Q: What surface of the target does the binder cover?

A: A helix bearing both hydrophobic side chains and lysines, with an acidic loop and a bit of strand beside it. The target is the UPF0235 protein ENR28_02090 from a Candidatus Woesearchaeota archaeon, and the binder is a nanobody that reaches it through CDR2 and CDR3. All structures and binding changes here are computed, and none is confirmed by measurement.

Q: The target sequence is: MQLAEHIRNGKLAVRVKPNAKETKIQGYDDGRKAVLIDVAAPPEDDKANVELLKFLKRELGKPVLLHSGATSREKIISVP

The starting binder is: QVQLQESGGGLVAAGGSLRLSCAASGNTSSIKNIGWYRQAPGKERELVASIIEDVLLGYADSVKGRFTISRDNAKNTVYLAMASLKPEDTAVYYCAADFKFRGSRALRRPGNWDYWGQGTQVTVSS

A model of the two together, with the target as the first chain:
Amino acid sequence: MQLAEHIRNGKLAVRVKPNAKETKIQGYDDGRKAVLIDVAAPPEDDKANVELLKFLKRELGKPVLLHSGATSREKIISVP
Amino acid sequence: QVQLQESGGGLVAAGGSLRLSCAASGNTSSIKNIGWYRQAPGKERELVASIIEDVLLGYADSVKGRFTISRDNAKNTVYLAMASLKPEDTAVYYCAADFKFRGSRALRRPGNWDYWGQGTQVTVSS
């Protein structure tokens, strides 16, 4: 799986673009070492965060946690 | 319909620990959000911990680092592990369930939760 390649020490760095038409992986930013993810939800009120975490749980087939970046486009996800 | 029943309250000395349980029955597969509220005498109910859509945990600043919310889906039970208890934590603790995520601010309003338990008393003595 594309995402698993980027998990390091149980952490996945992502950069989120909220308000997208579809939640999907757009690519990988080598400079930031982060997976670029479109999120089909608004950024406010944790709506994009919930959508992102649901997406990542489905893609990885296991629970995930938001480690840091709750109010930032740049986030660290814990993948146990 | 969903029925919620809290247990595990009681009297505990300051610095002690308790674990509250909230057993859910009925149409439990429809539940999207689970929260723990507390209400001290003369105060309004406040949200202290939540699980949002099974993916995002939230805590009030006053309990962060001391309380842990968790869920056992096989038993349809949600827990609140409370450590380093203070007299200020004395309250009736309520479990609440909600069928729809409307944003995190909405979860702080008691009127936006669909089902409530009957409450369990926690008393922390100094």

Numbering runs sequentially along each chain, and mutations are always in the binder. The first step is I to T at position 52 and D to P at position 54, both in CDR2. I52 grazes target V50, and D54 forms a salt bridge with target K57. What consequence do you predict for engagement?

A: Probably much weaker engagement. No reliable binding pose emerges. Proline cannot form the salt bridge and may distort the loop.

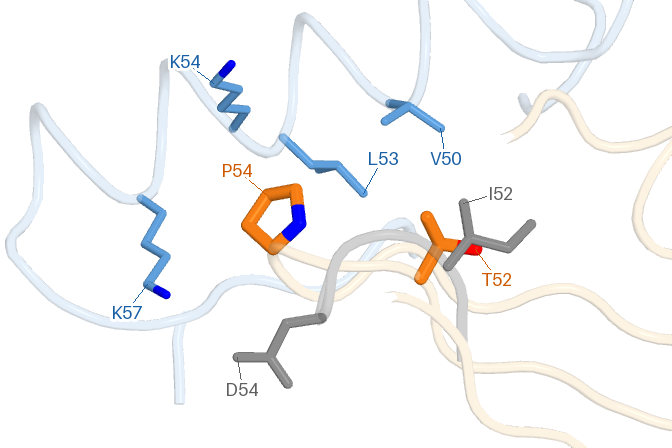
D to P at position 54 and I to T at position 52 near target V50, L53, K54 and K57, with old side chains gray, new ones orange and target residues blue. Throughout, dashed lines are the polar contacts of just the one model drawn; the text counts only contacts that most of the models share.

Q: In CDR3, take F to L at position 99 and G to S at position 111. Neither holds a steady target contact. What does this do to binding?

A: It enhances predicted binding, and this becomes the working design. Neither new residue contacts the target steadily, so contacts do not explain the gain.

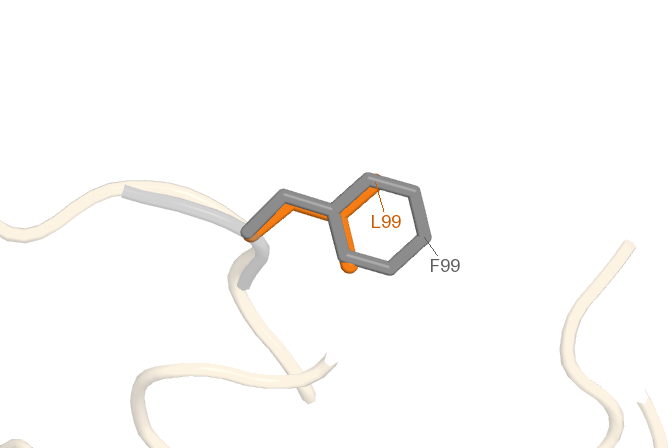
F to L at position 99, with no target residue near enough to draw.

Q: Also in CDR3, F101 rests on target K47 and V50, while S104 packs and hydrogen-bonds with target D45 and D46. Does F to Y at position 101 with S to H at position 104 hurt binding?

A: Yes, the prediction is far worse, with no dependable pose. Changing both CDR3 contacts together may unsettle the loop in this background.

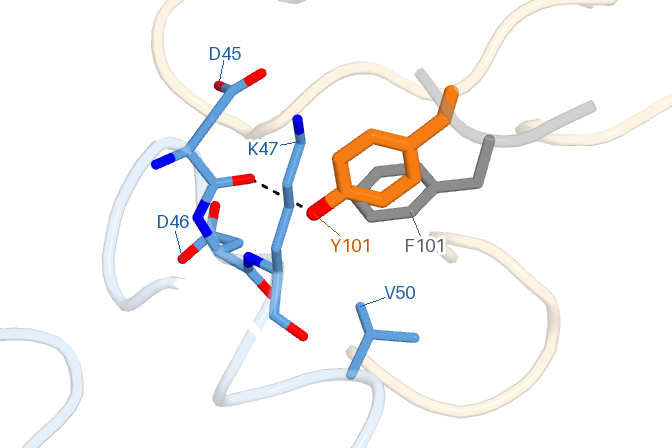
F to Y at position 101 near target D45, D46, K47 and V50.

Q: Good or bad: D to S at position 98, which has no steady contact, with S to H at position 104, against target D45 and D46?

A: Very bad, as modelled. H104 keeps only a backbone hydrogen bond to target D46, and binder D54 loses its salt bridge, suggesting that the whole binder shifts.

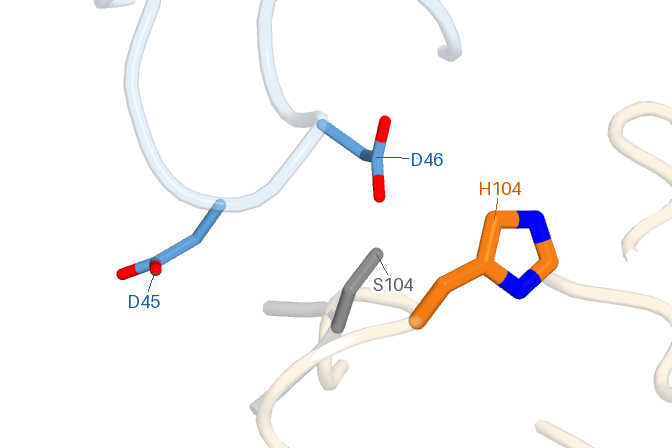
S to H at position 104 near target D45 and D46.

Q: Binder D54 pairs with target K57, and G103 brushes target D45 and K47. Does D to Q at position 54 with G to W at position 103 reduce binding?

A: Yes, predicted binding falls sharply. W103 packs on target K47 and CDR2 gains some packing, but Q54 has no steady partner, and binder F101 and S104 lose contacts. The lost charge or the added bulk could be responsible.

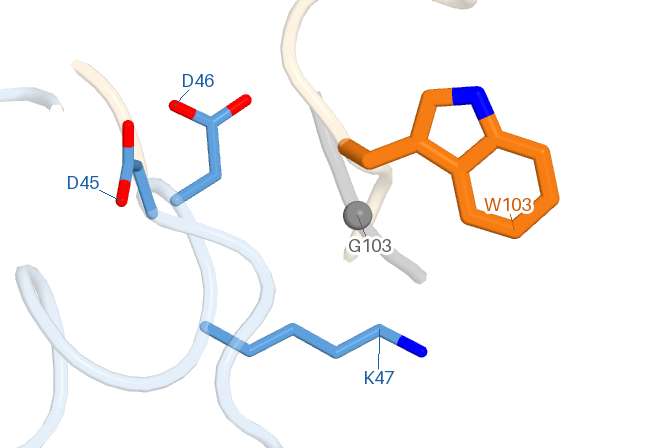
G to W at position 103 near target D45, D46 and K47.

Q: Predict the consequence of G to T at position 58, a CDR2 site without steady contact, and F to Y at position 101, on target K47 and V50.

A: Probably stronger engagement, so both join the working design. Y101 only grazes target K54, T58 has no steady contact, and binder S104 stops packing on target D45. Binder L57 now packs on target L65, which may help, though the contacts explain little.

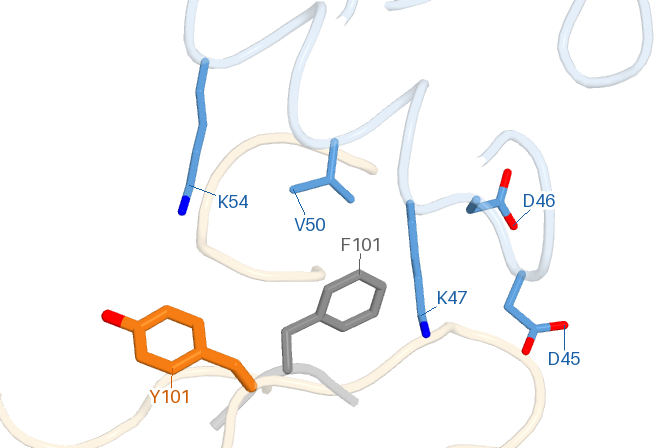
F to Y at position 101 near target D45, D46, K47, V50 and K54.

Q: L56 in CDR2 nestles among target D46, N49, V50, L53 and L66, and S104 bonds to the acidic loop. Explain what L to A at position 56 with S to Y at position 104 does.

A: It severely impairs predicted binding, leaving no trustworthy pose. Alanine probably underfills a largely hydrophobic patch, and tyrosine may crowd the loop.

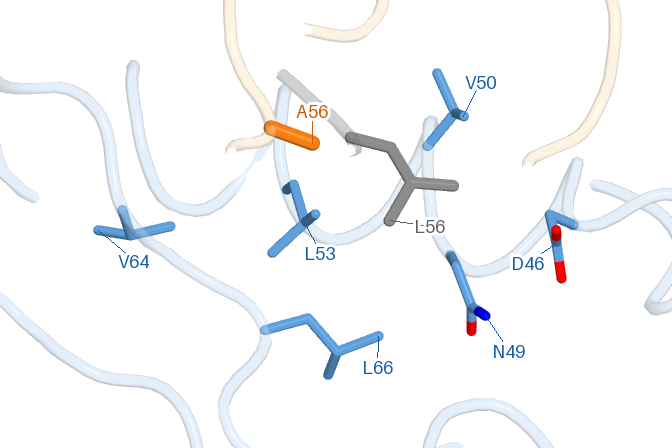
L to A at position 56 near target D46, N49, V50, L53, V64 and L66.

Q: Starting from those same contacts, does L to M at position 56 with S to D at position 104 hurt?

A: Yes, predicted binding suffers greatly. M56 misses target L66, D104 keeps just a backbone bond to target D46, and CDR2 loses packing and its bridge to target K57. Another acid probably suits the acidic loop poorly.

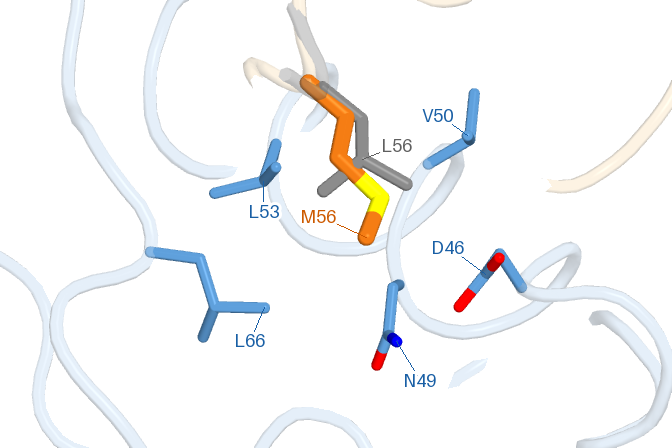
L to M at position 56 near target D46, N49, V50, L53 and L66.

Q: Binder Y101 grazes target K54, and S104 bonds to target D45 and D46. Good or bad: Y to W at position 101 with S to E at position 104?

A: Very bad, by prediction. W101 packs on target K47 and V50, but E104 puts negative charge beside target D46, and CDR2 loses the same contacts again. Repulsion is a plausible cause.

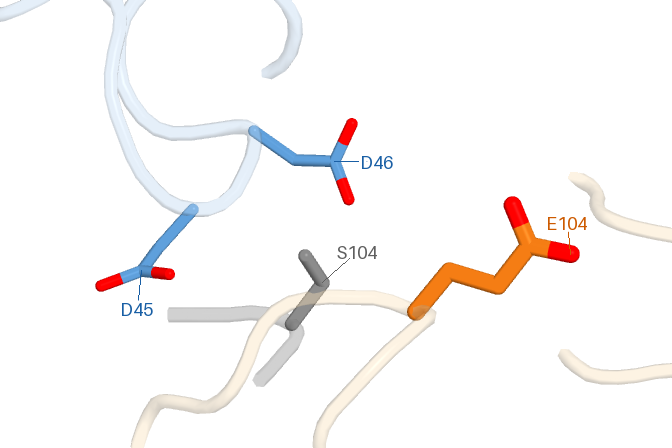
S to E at position 104 near target D45 and D46.

Q: E53 in CDR2 packs on target V50 and K54, forming a salt bridge with the latter, and L56 fills its patch. Does E to Q at position 53 with L to M at position 56 reduce binding?

A: Yes, a large reduction is expected. Both keep their packing partners, but the salt bridge becomes a hydrogen bond. Losing the charge pair may matter, as may methionine's greater flexibility.

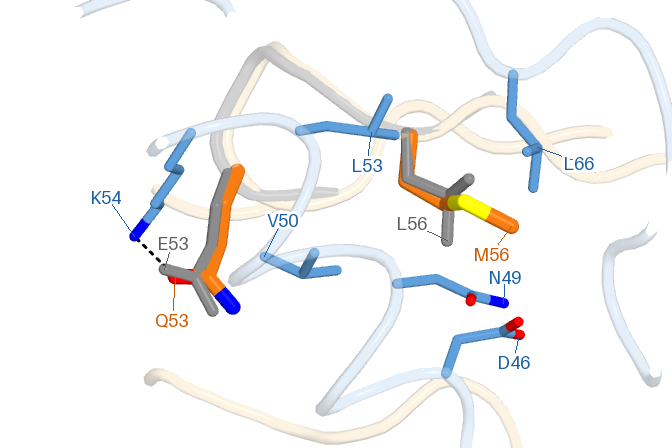
L to M at position 56 and E to Q at position 53 near target D46, N49, V50, L53, K54 and L66.

Q: Binder L57 packs on target L65, D98 has no steady contact, and S104 bonds to the acidic loop. Predict the consequence of L to A at position 57, D to S at position 98 and S to H at position 104.

A: Probably stronger engagement, and all three enter the working design. A57 and S98 make no steady contact. H104 packs on target D46 and hydrogen-bonds to it through backbone and side chain. Binder Y101 now lies on target K47 and V50 and bonds to the backbone of target D45. The mutations at 98 and 104 fared badly earlier, so A57, T58 or Y101 may let CDR3 settle differently.

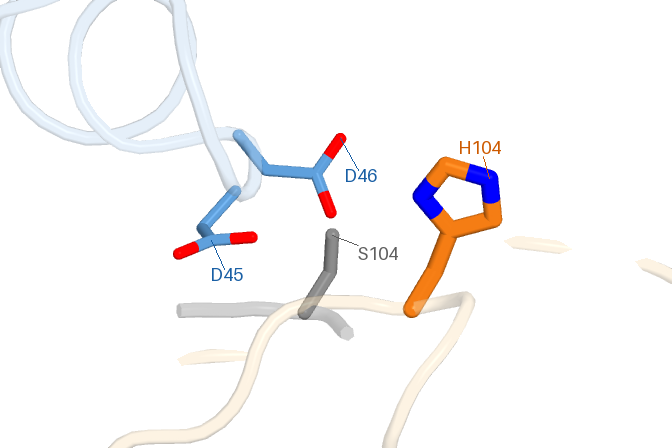
S to H at position 104 near target D45 and D46.

Q: Binder V55 packs on target V50, L53 and K54, G103 skims target D45 and D46, and H104 holds target D46. What do V to Y at position 55, G to Y at position 103 and H to S at position 104 do?

A: They greatly impair modelled binding, and no convincing pose is found. Two large rings may not fit where small residues sat.

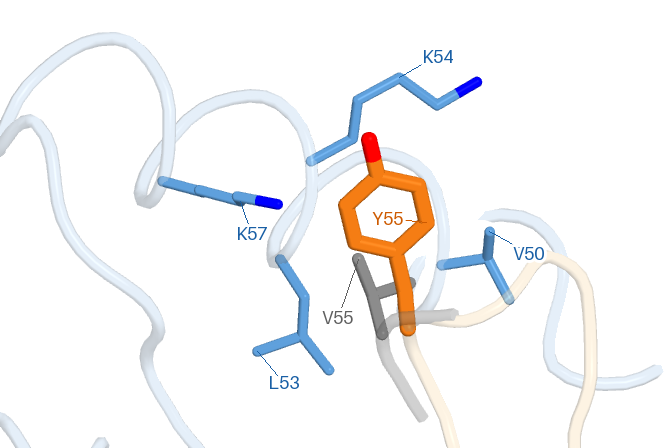
V to Y at position 55 near target V50, L53, K54 and K57.

Q: Binder T58 has no steady contact, while Y101 and H104 bond to target D45 and D46 respectively. Do T to N at position 58, Y to F at position 101 and H to T at position 104 hurt?

A: Yes, heavily in the prediction. N58 gains nothing, F101 keeps its packing but lacks the bond to target D45, and T104 bonds to target D46 without packing on it. Either loss could contribute.

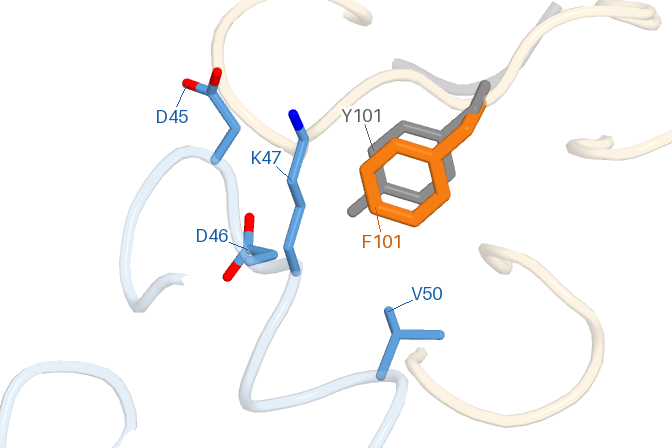
Y to F at position 101 near target D45, D46, K47 and V50.

Q: Binder L56 fills its patch, Y101 spans helix and loop, and G103 skims the loop. Good or bad: L to P at position 56, Y to L at position 101 and G to K at position 103?

A: Very bad, computationally, with no reliable pose. Proline may bend CDR2 away from the patch, while leucine lacks tyrosine's ring and hydroxyl.

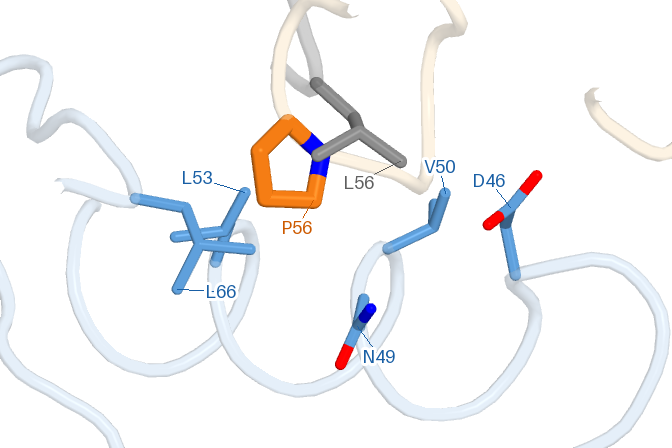
L to P at position 56, laid onto the earlier design's pose, near target D46, N49, V50, L53 and L66.

Q: Binder E53 pairs with target K54, Y101 covers target K47 and V50, and G103 skims the loop. Do E to Q at position 53, Y to R at position 101 and G to A at position 103 reduce binding?

A: Yes, predicted binding drops steeply. Q53 only hydrogen-bonds to target K54, and R101 brings like charge near that lysine, which is probably unfavorable. Binder A103 packs on target D45 and binder R105 forms a salt bridge with it, but H104 loosens its hold.

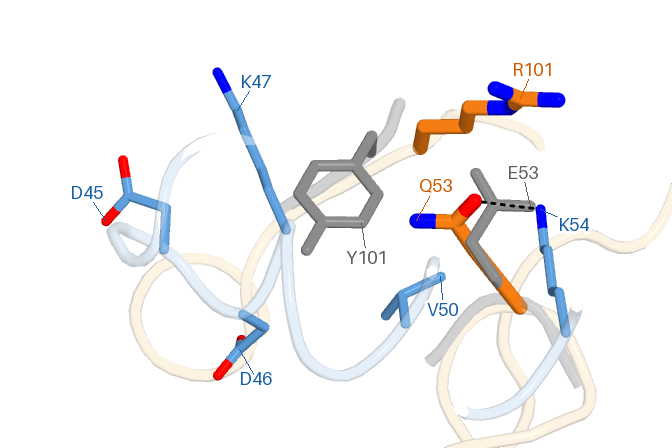
E to Q at position 53 and Y to R at position 101 near target D45, D46, K47, V50 and K54.

Q: Binder I52 now packs on target V50, and Y101 bonds to target D45. Predict the consequence of I to V at position 52 with Y to F at position 101.

A: Probably much weaker engagement. V52 hardly reaches target V50, and F101 packs without the hydrogen bond. A methyl and a hydroxyl are all that go, suggesting that at least one matters considerably.

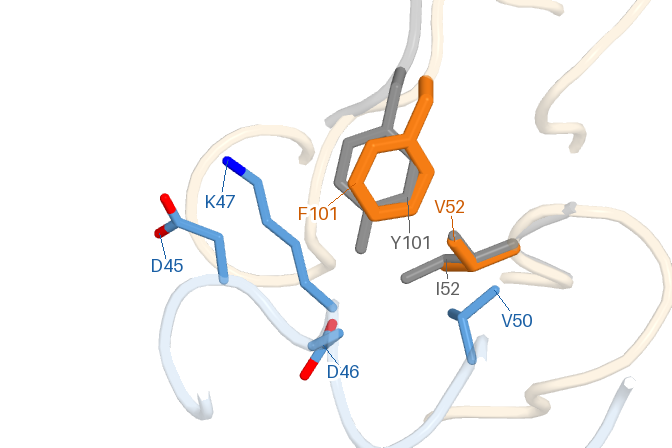
Y to F at position 101 and I to V at position 52 near target D45, D46, K47 and V50.

Q: Explain what E to L at position 53, the partner of target K54, does together with G to T at position 103, which skims the acidic loop.

A: It badly impairs predicted binding, and the pose becomes uncertain. Leucine cannot pair with lysine, and threonine may restrict a backbone that needs glycine's freedom.

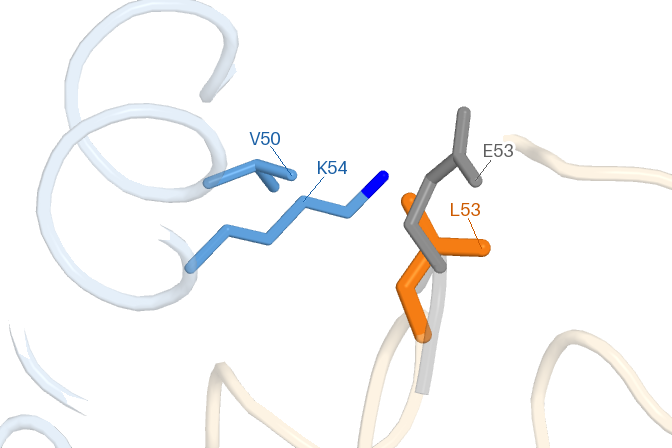
E to L at position 53 near target V50 and K54.

Q: Binder D54 pairs with target K57, and Y101 bonds to target D45. Does D to T at position 54 with Y to M at position 101 hurt?

A: Yes, it hurts predicted binding, though less than the other setbacks so far. M101 packs on target D46, K47 and V50, but both polar links vanish and binder H104 loosens. Packing alone apparently does not compensate.

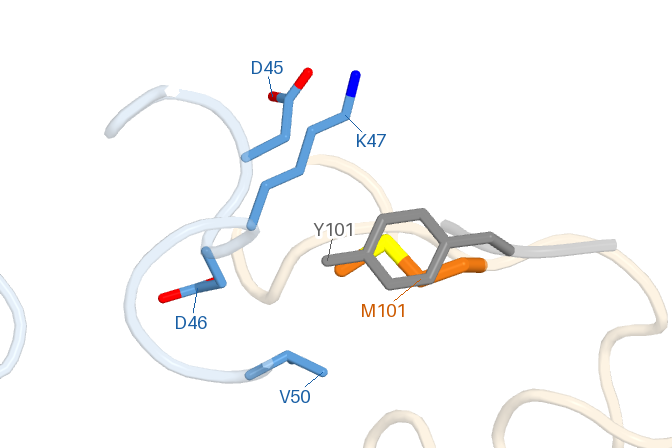
Y to M at position 101 near target D45, D46, K47 and V50.

Q: Binder D54, Y101 and H104 bond to target K57, D45 and D46 respectively. Good or bad: D to Y at position 54, Y to W at position 101 and H to Y at position 104?

A: Very bad, as computed. W101 preserves tyrosine's contacts, but Y54 has no steady partner, Y104 keeps only its backbone bond, and CDR2's packing shifts. The cost more likely lies at 54 or 104.

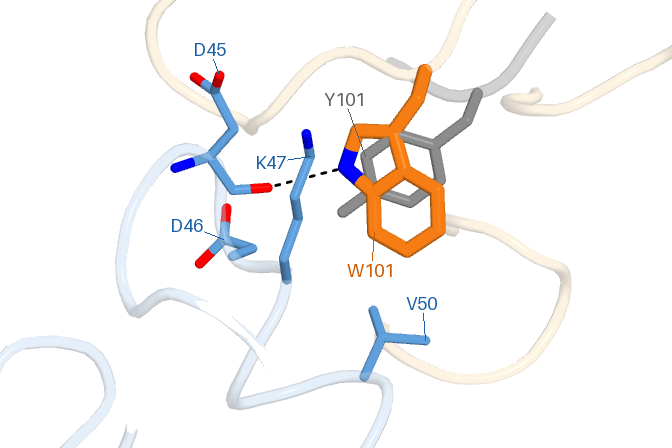
Y to W at position 101 near target D45, D46, K47 and V50.

Q: Which design is best overall?

A: The one from step 11, carrying A57, T58, S98, L99, Y101, H104 and S111. It is predicted to bind far better than the start, with a confidently modelled interface: QVQLQESGGGLVAAGGSLRLSCAASGNTSSIKNIGWYRQAPGKERELVASIIEDVLATYADSVKGRFTISRDNAKNTVYLAMASLKPEDTAVYYCAASLKYRGHRALRRPSNWDYWGQGTQVTVSS

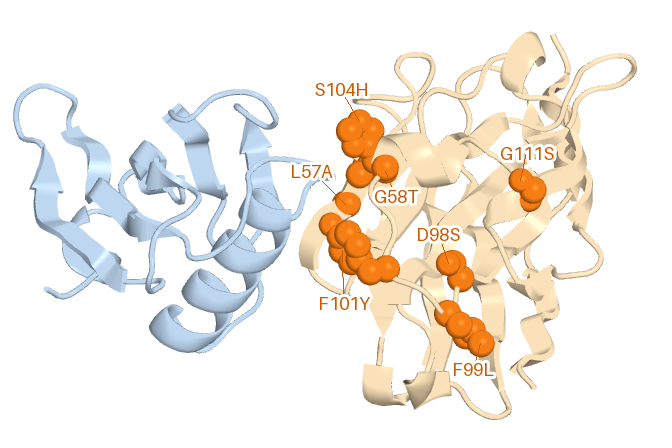
The whole final complex, with the target pale blue, the binder pale orange and side chains that differ from the start as orange spheres.

Q: What does this target want from a binder?

A: The predictions favor hydrophobic CDR2 residues, I52, V55 and L56, around target V50, with the latter two reaching target L53. They favor acids at binder positions 53 and 54, facing target K54 and K57. In CDR3, they favor a ring at 101 that covers target K47 and V50 while donating a hydrogen bond to the backbone of target D45, glycine at 103, and histidine at 104 against target D46, though histidine suits only one background tried.

Every step combines mutations, so these preferences are inferences. The predictions argue against proline in CDR2, removing either salt bridge, shrinking binder L56, adding bulk at 55 or 103, and placing positive charge at 101 or negative charge at 104.